Editing a nanobody against a DUF1653 protein

The target was a DUF1653 domain-containing protein from Clostridium botulinum: MKREIVCPAIYRHFKHSKDGVLNNYLYATMFISKPISEYENILNDLFNTIGVNIIAVRLTEDECNITLFEKEEQYYHNPKDSDEALIIYKALYDCSKFPYARPLNMFASEVDKEKYPEVQQKYRFEMVKY

The starting nanobody, numbered sequentially along its chain, was: QVQLQESGGGLVQPGGSLRLSCAASGFSISNSTMYWVRQAPEKGLEWVSTISSGGSYTYYKDSVKGRFTVSRDNAKNTLYLQMNSLKPEDAAQYYCAADVESGSEIHFYRGQGTQVTVSS

A model of the two together, with the target as the first chain:
């Protein structure tokens, strides 16, 4: 990955509201989850109560929640749910119960200028500076 | 009230087969990832198998691959473990477990277990 995403930070999504209404499409990044190749080990730790916690997140590409495993402030997921790193983030404009998850590279990607030729923003999500 | 009740354990000879069941109540398993876990005497809990909520993805610890099959019947709210070619090292208390959604949280539940004994 060539672009670095900061966690925690506030990002603005490039889309505009329809009908001229200004929308606050703001998101707070939280952390990055990595696929874990030693899935058996983290499950054994979970079941033996050795410092592993579970967290529910919502995959934006699917209508389902997946389980993340947290140990020592590091976050992991099953490679079968995604073989890529996932960025975990939350919308600031609603009260959804679960944070969102999507592939980090997709979150970091550029706006498709063929689909959105009028958009000035380079990246689909850009960090908001104070 | 969330409950998980295992059954189907027993005494079997090496090479034999058993089918474990786990009946769930107080929640629908259709939205839950389900697990089989086991514990041999004087040992820690050991993950055995996982099945996704839709049933499309199954995972097994290496030592049971090809011998054990996890499945689910969401209409009966029941999880199964078919155990073939049983070995003495498979003898353990077997538990089922579930990630259960409640509002905005996930809670982890485990049953009381069923005993599998493999006689030499």
């Amino acid at each position: 990955m060539k672009r670095e995403i900061v966690c925690p930070a506030i990002y603005r999504h490039f889309k505009h509201s329809k009908d001229g209404v200004l929308n606050n499409y703001l998101y707070a990044t939280m952390f990055i989850s990595k696929p874990i190749s030693e899935y058996e080990n983290i499950l054994n730790d979970l079941f033996n109560t050795i410092g592993v916690n579970i967290i529910a997140v919502r995959l934006t590409e699917d209508e389902c929640n997946i389980t993340l495993f947290e140990k020592e402030e590091q976050y992991y997921h099953n490679p079968k749910d995604s073989d890529e790193a996932l960025i975990i983030y939350k919308a600031l404009y609603d009260c959804s119960k679960f944070p969102y998850a999507r592939p980090l590279n997709m979150f970091a990607s550029e706006v498709d200028k063929e689909k959105y030729p009028e958009v000035q923003q380079k990246y689909r999500f850009e960090m908001v500076k104070y | 009230q969330v409950q998980l009740q295992e059954s189907g354990g027993g005494l079997v000879q090496p090479g034999g087969s058993l089918r474990l069941s786990c009946a769930a109540s107080g929640f629908s398993i259709s939205n839950s990832t389900m697990y089989w876990v086991r514990q041999a005497p004087e040992k820690g809990l050991e993950w055995v198998s996982t099945i996704s909520s839709g049933g499309s993805y199954t995972y097994y610890k290496d030592s049971v691959k090809g011998r054990f099959t996890v499945s689910r019947d969401n209409a009966k709210n029941t999880l199964y473990l078919q155990m073939n070619s049983l070995k003495p090292e498979d003898a353990a208390q077997y538990y089922c477990a579930a990630d259960v959604e409640s509002g905005s949280e996930i809670h982890f539940y485990r049953g009381q277990g069923t005993q599998v004994t493999v006689s030499s």

Every structure and effect on binding described here came from computation, not from experiment.

We first checked p.Asp99Asn/p.Glu101Arg in silico, and it looked like a large downgrade from the starting design. In the binder's CDR3 loop, Asp99 had hydrogen-bonded to target Thr67, and Glu101 to target Asn65. Removing both negative charges and adding a positive one may have upset this region, but the variant could not be placed reliably, so the cause stayed open.

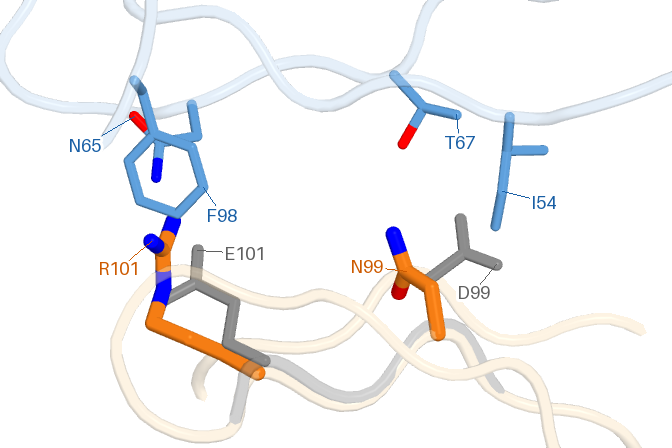
The p.Asp99Asn/p.Glu101Arg variant is laid onto the earlier pose, with old side chains gray, new ones orange, and target Ile54, Asn65, Thr67 and Phe98 blue. The close-ups each come from a single predicted structure, whose polar contacts are dashed; the discussion ignores those that don't recur across predictions.

The p.Ser104Glu/p.Ile106Tyr variant was predicted to bind about as well as the running best, still the starting design. In CDR3, Tyr106 kept isoleucine's contact with target Ala56 but traded Ile54 for Phe98, while Glu104 found no lasting partner. Binder Tyr35 gained a hydrogen bond to target Thr67, yet gains and losses apparently balanced.

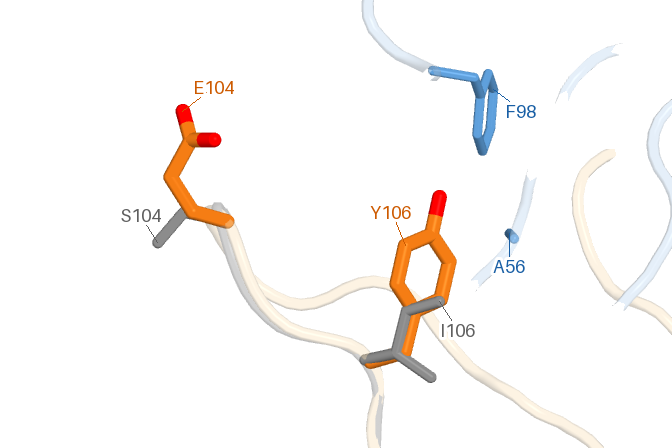
Here p.Ser104Glu/p.Ile106Tyr appears with target Ala56 and Phe98, the old binder laid onto the new pose.

The edits p.Tyr35Trp/p.Gly103Leu, in CDR1 and CDR3, disfavored binding in the model. Trp35 lay against target Phe47, as tyrosine had, and also reached Thr67, while Leu103 lost glycine's faint contact with target Lys97 and Phe98. The larger ring may have fitted poorly, but the contacts did not explain the decline.

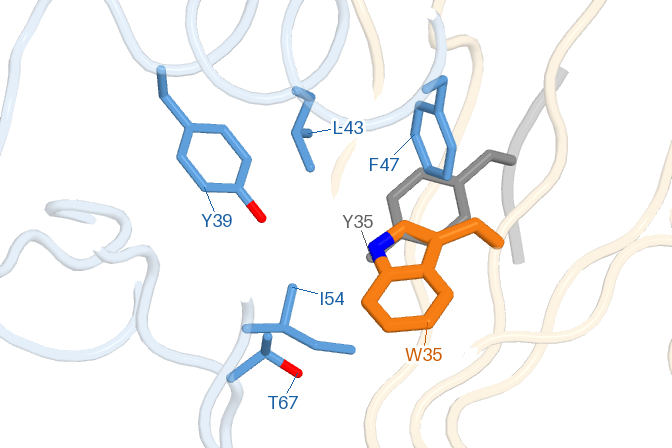
The p.Tyr35Trp edit is shown among target Tyr39, Leu43, Phe47, Ile54 and Thr67.

The p.Glu101Ser/p.Gly103Asn variant kept its predicted affinity. Shortening binder residue 101 removed the hydrogen bond to target Asn65 and left only a glancing contact with Phe98, and nearby Asn103 held on to nothing. That suggested the bond was worth little, as is common where water can stand in for a polar partner.

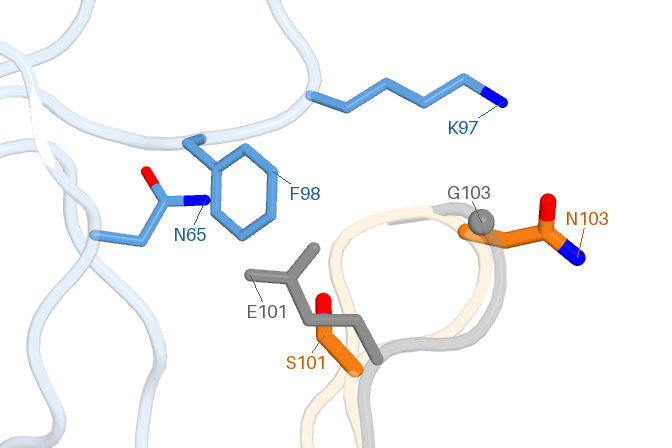
The p.Glu101Ser/p.Gly103Asn edits are shown with target Asn65, Lys97 and Phe98.

Checked in silico, p.Ser104Gly/p.Phe108Leu looked like an upgrade, and it became the running best. In CDR3, Phe108 had rested on target Phe47, whereas Leu108 reached both Leu46 and Phe47. That target ring now met binder Ala97 and parted from binder Trp47, so the smaller leucine may have let it settle differently. Gly104 had no lasting contact, but could have helped through loop flexibility.

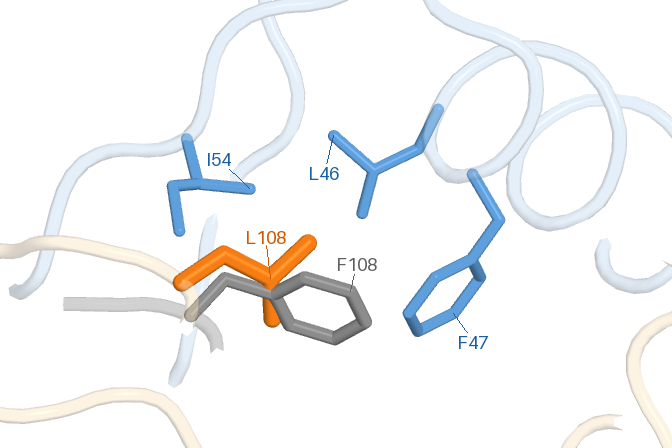
The p.Phe108Leu edit appears beside target Leu46, Phe47 and Ile54.

The p.Ser53Thr/p.Thr58Arg variant was expected to bind much like the running best. Both edits lay in CDR2, where residue 53 stayed clear of the target and Arg58 gave up threonine's light touch on target Lys80. There was probably little at stake at either position.

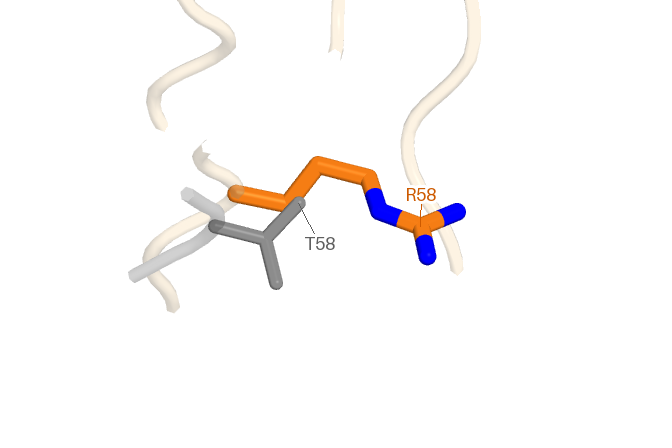
The p.Thr58Arg edit is shown with no target residue near enough to draw.

The edits p.Thr50Ile/p.Ile106Lys strongly disfavored predicted binding. Thr50 in CDR2 had hydrogen-bonded to target Tyr39, and Ile106 in CDR3 had lain along the target strand at Ile54, Ile55 and Ala56. No dependable structure of the complex emerged. Isoleucine lacks threonine's hydroxyl, and lysine brings a charge to a greasy surface, so either edit could have been responsible.

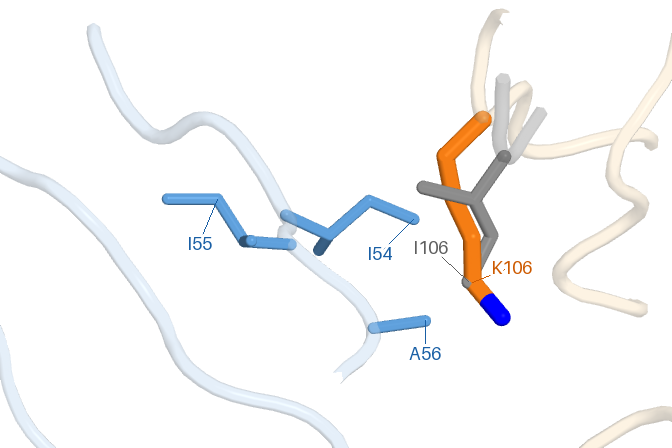
The p.Ile106Lys edit is shown with target Ile54, Ile55 and Ala56.

With p.Ser102Leu/p.Leu108Gln, the binder held its computed affinity. Residue 102 of CDR3 had no steady partner before or after. Gln108 let go of target Leu46 but stayed on Phe47, which also regained binder Trp47. Position 108 thus seemed to tolerate a polar side chain of roughly leucine's size.

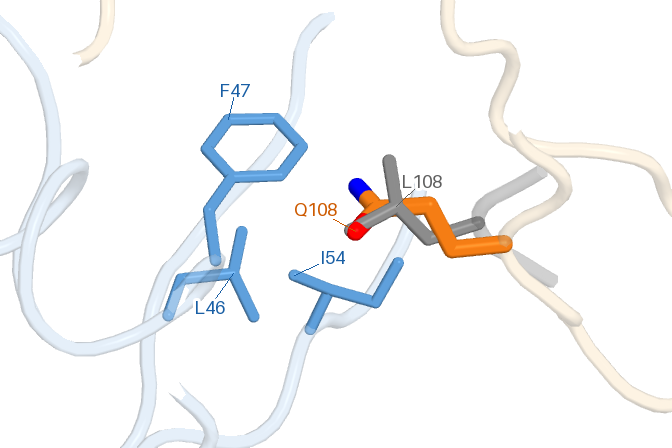
The p.Leu108Gln edit appears beside target Leu46, Phe47 and Ile54.

We checked p.Tyr35Phe/p.Leu108Phe in silico, and it looked like a downgrade. Without its hydroxyl, binder residue 35 kept target Phe47 but lost Leu43. Phe108 exchanged target Leu46 for Ile54, and target Phe47 went back from binder Ala97 to Trp47. This fitted the idea that a ring at 108 hindered local packing, although the CDR1 edit may have shared the blame.

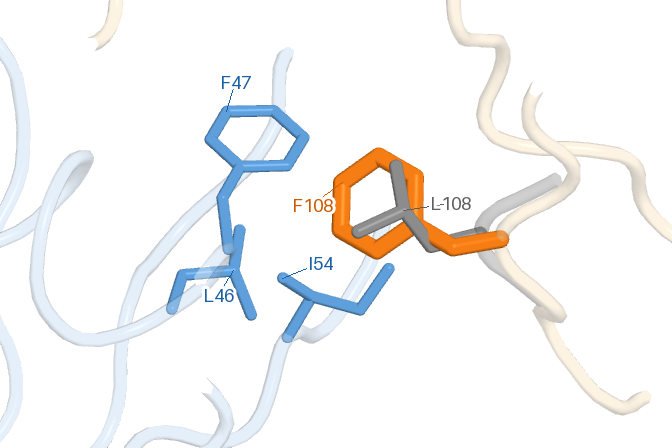
The p.Leu108Phe edit is shown with target Leu46, Phe47 and Ile54.

The p.Tyr57Gln/p.Asp99Met variant was predicted to bind about as avidly as the running best. Met99 replaced aspartate's hydrogen bond to target Thr67 with packing against Ile54 and Thr67, perhaps an even trade. In CDR2, Gln57 only grazed target Lys80, much as tyrosine had, and binder Tyr59 lost contact with target Tyr39.

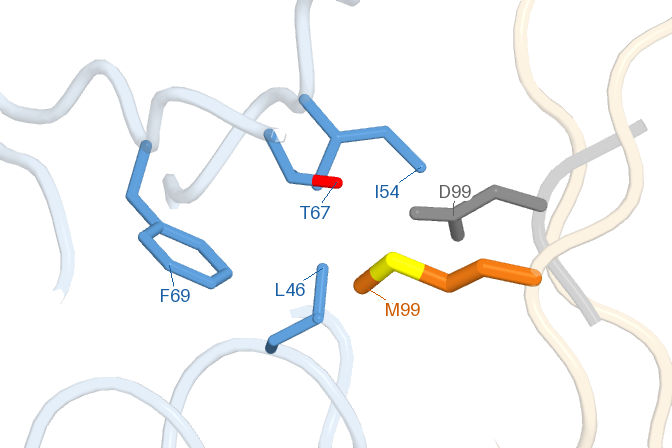
The p.Asp99Met edit appears among target Leu46, Ile54, Thr67 and Phe69.

The edits p.Ser52Leu/p.Ile106Leu favored binding in the model, and both were carried forward. Leu106 kept isoleucine's hold on target Ile54, Ile55 and Ala56 and added Thr67, perhaps because leucine branches farther from the backbone. In CDR2, Leu52 brushed target Lys80 and Asp81, where serine had had no partner. Binder Thr50 also settled against target Tyr39, while binder Tyr59 stopped packing against Lys80. The credit could not be divided between the leucines.

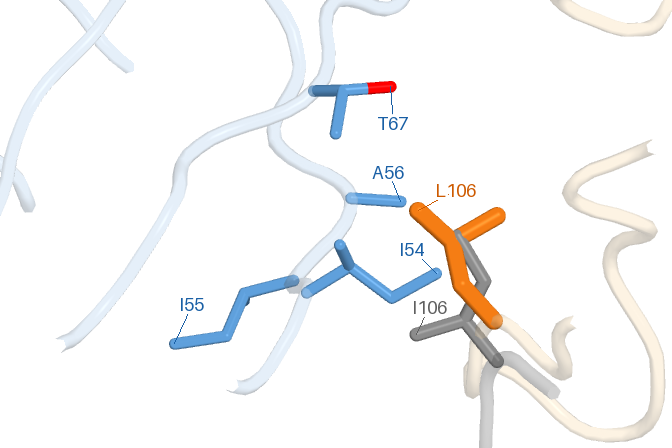
The p.Ile106Leu edit is shown with target Ile54, Ile55, Ala56 and Thr67.

The p.Gly54Arg/p.His107Lys variant gained predicted affinity and became the running best. Where glycine had made no lasting contact, Arg54 in CDR2 formed salt bridges with target Asp62 and Asp81, lay against Cys64 and Asp81, and hydrogen-bonded to the Asp81 backbone. Binder Tyr59 also returned to target Lys80. A long, positive side chain suited that acidic patch, but Lys107 in CDR3 could have contributed too, although like histidine it only skimmed target Ile54.

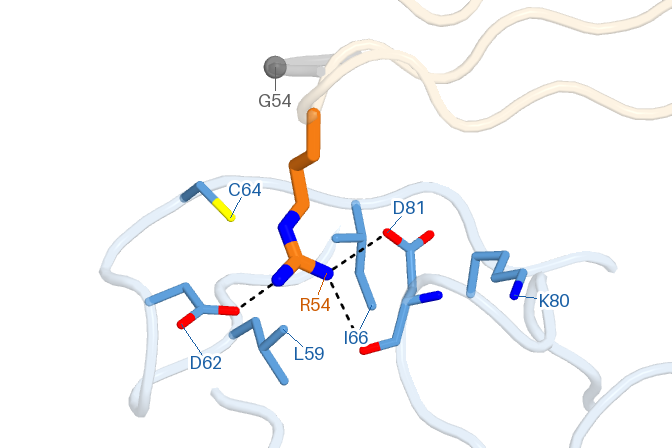
Here p.Gly54Arg appears with target Asp62, Cys64, Lys80 and Asp81, the old binder laid onto the new pose.

In silico, p.Tyr57Trp/p.Asp99Asn looked like a wash. Trp57 leaned on target Lys80 as tyrosine now did, and Asn99 preserved both the contact with target Ile54 and the hydrogen bond to Thr67. Position 99 therefore seemed not to need a charge. In hindsight, that cast suspicion on Arg101 in the first variant, though the surrounding binder had since changed.

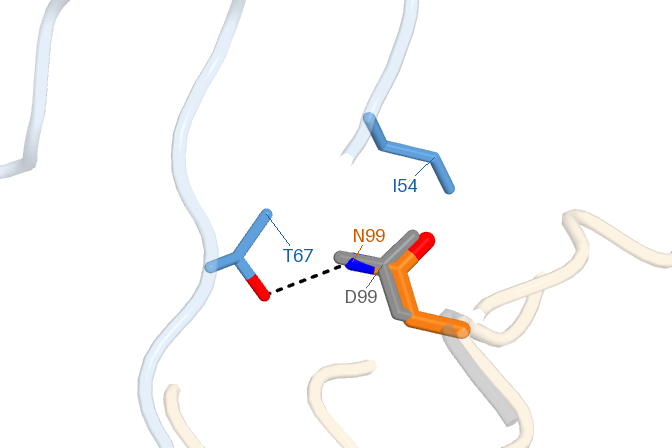
The p.Asp99Asn edit appears beside target Ile54 and Thr67.

The p.Leu52Ser/p.Arg54Asn variant was expected to bind less avidly than the running best. Leu52 had by now come to rest on target Asn78, whereas serine only grazed Cys64. Asn54 kept target Cys64 but lost the salt bridges, and binder Thr50 no longer packed against target Tyr39. New hydrogen bonds, from binder Thr33 to target Thr67 and binder Tyr57 to target Asp62, apparently did not compensate.

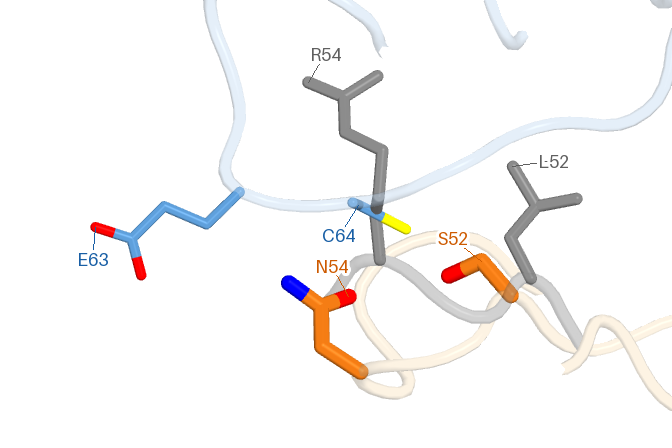
Here p.Leu52Ser/p.Arg54Asn appears with target Glu63 and Cys64, the old binder laid onto the new pose.

The edits p.Arg54Asn/p.Ala97Val had a neutral influence on modelled binding. This time Asn54 touched target Cys64 and hydrogen-bonded to Asp81, while Val97 in CDR3 took over alanine's contact with target Phe47. Unless valine masked a loss, the salt bridges were dispensable, which pointed to the removal of Leu52 as the likelier problem in the previous variant.

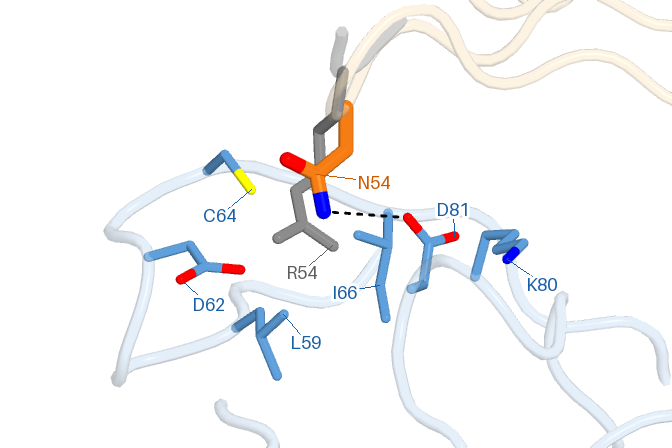
The p.Arg54Asn edit is shown among target Asp62, Cys64, Lys80 and Asp81.

The p.Lys107His/p.Leu108Phe variant lost a great deal of predicted affinity. Phe108 kept target Phe47 but not Leu46, and once again Phe47 left binder Ala97 for Trp47. Contact with Trp47 had also returned in neutral variants, so losing Ala97 seemed the more telling change. Residue 107 remained at the edge of target Ile54, and the contacts did not explain why this drop was so large.

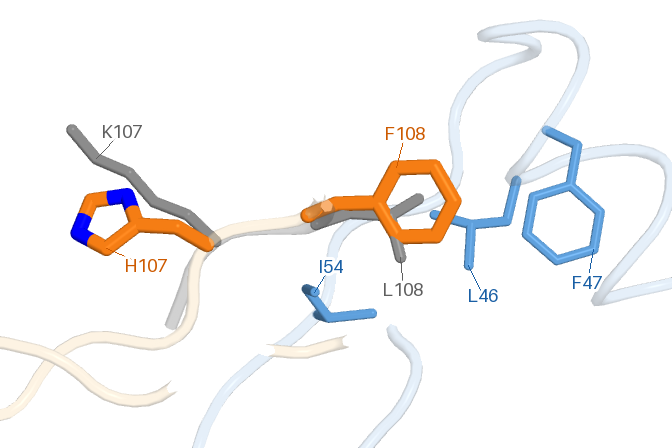
The p.Lys107His/p.Leu108Phe edits are shown with target Leu46, Phe47 and Ile54.

The best design overall carried p.Ser52Leu/p.Gly54Arg/p.Ser104Gly/p.Ile106Leu/p.His107Lys/p.Phe108Leu. It was predicted to bind far better than the starting nanobody, with moderate confidence in the modelled interface.

Its sequence was: QVQLQESGGGLVQPGGSLRLSCAASGFSISNSTMYWVRQAPEKGLEWVSTILSRGSYTYYKDSVKGRFTVSRDNAKNTLYLQMNSLKPEDAAQYYCAADVESGGELKLYRGQGTQVTVSS

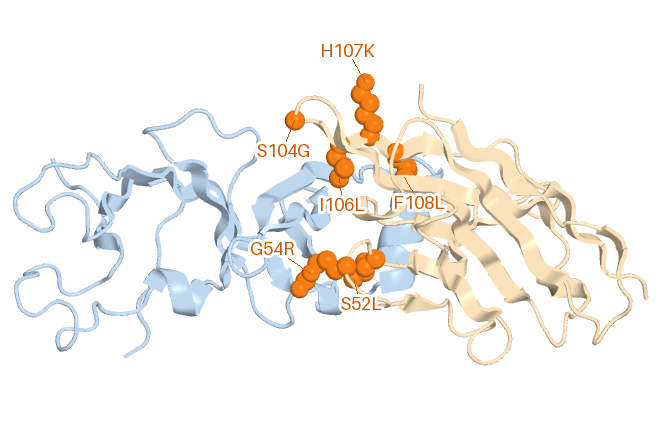
The whole final complex is shown with the target pale blue, the binder pale orange, and side chains that differ from the start as orange spheres.

So what did this target want from a binder? The predictions favored a snug, largely nonpolar surround for target Phe47, supplied by binder Tyr35, Val37, Leu45, Ala97 and Leu108, with glutamine tolerated at 108 and valine at 97. They also favored an aliphatic residue at binder position 106, leucine in the best design, along the target strand from Ile54 to Ala56. In the framework, binder Trp47 lay against target Tyr39, Glu40 and Leu43, and binder Lys61 formed a salt bridge with Glu40, though neither position was ever varied.

In CDR2, the favored design had Thr50 hydrogen-bonding to target Tyr39, Leu52 against target Asn78, and aromatic residues at 57 and 59 beside target Lys80. Position 54 suited a polar side chain able to reach target Asp81, whether arginine or asparagine. Binder position 99 accepted either hydrogen bonding or nonpolar packing at target Thr67, while enlarging residues 53, 58 and 102 to 104 brought no evident gain.

The predictions argued most consistently against phenylalanine at 108. They also went against variants that replaced Tyr35 or Thr50, returned 52 to serine or 107 to histidine, or put a positive charge at 101 or 106. Because edits always came in pairs, each of these preferences remained an inference.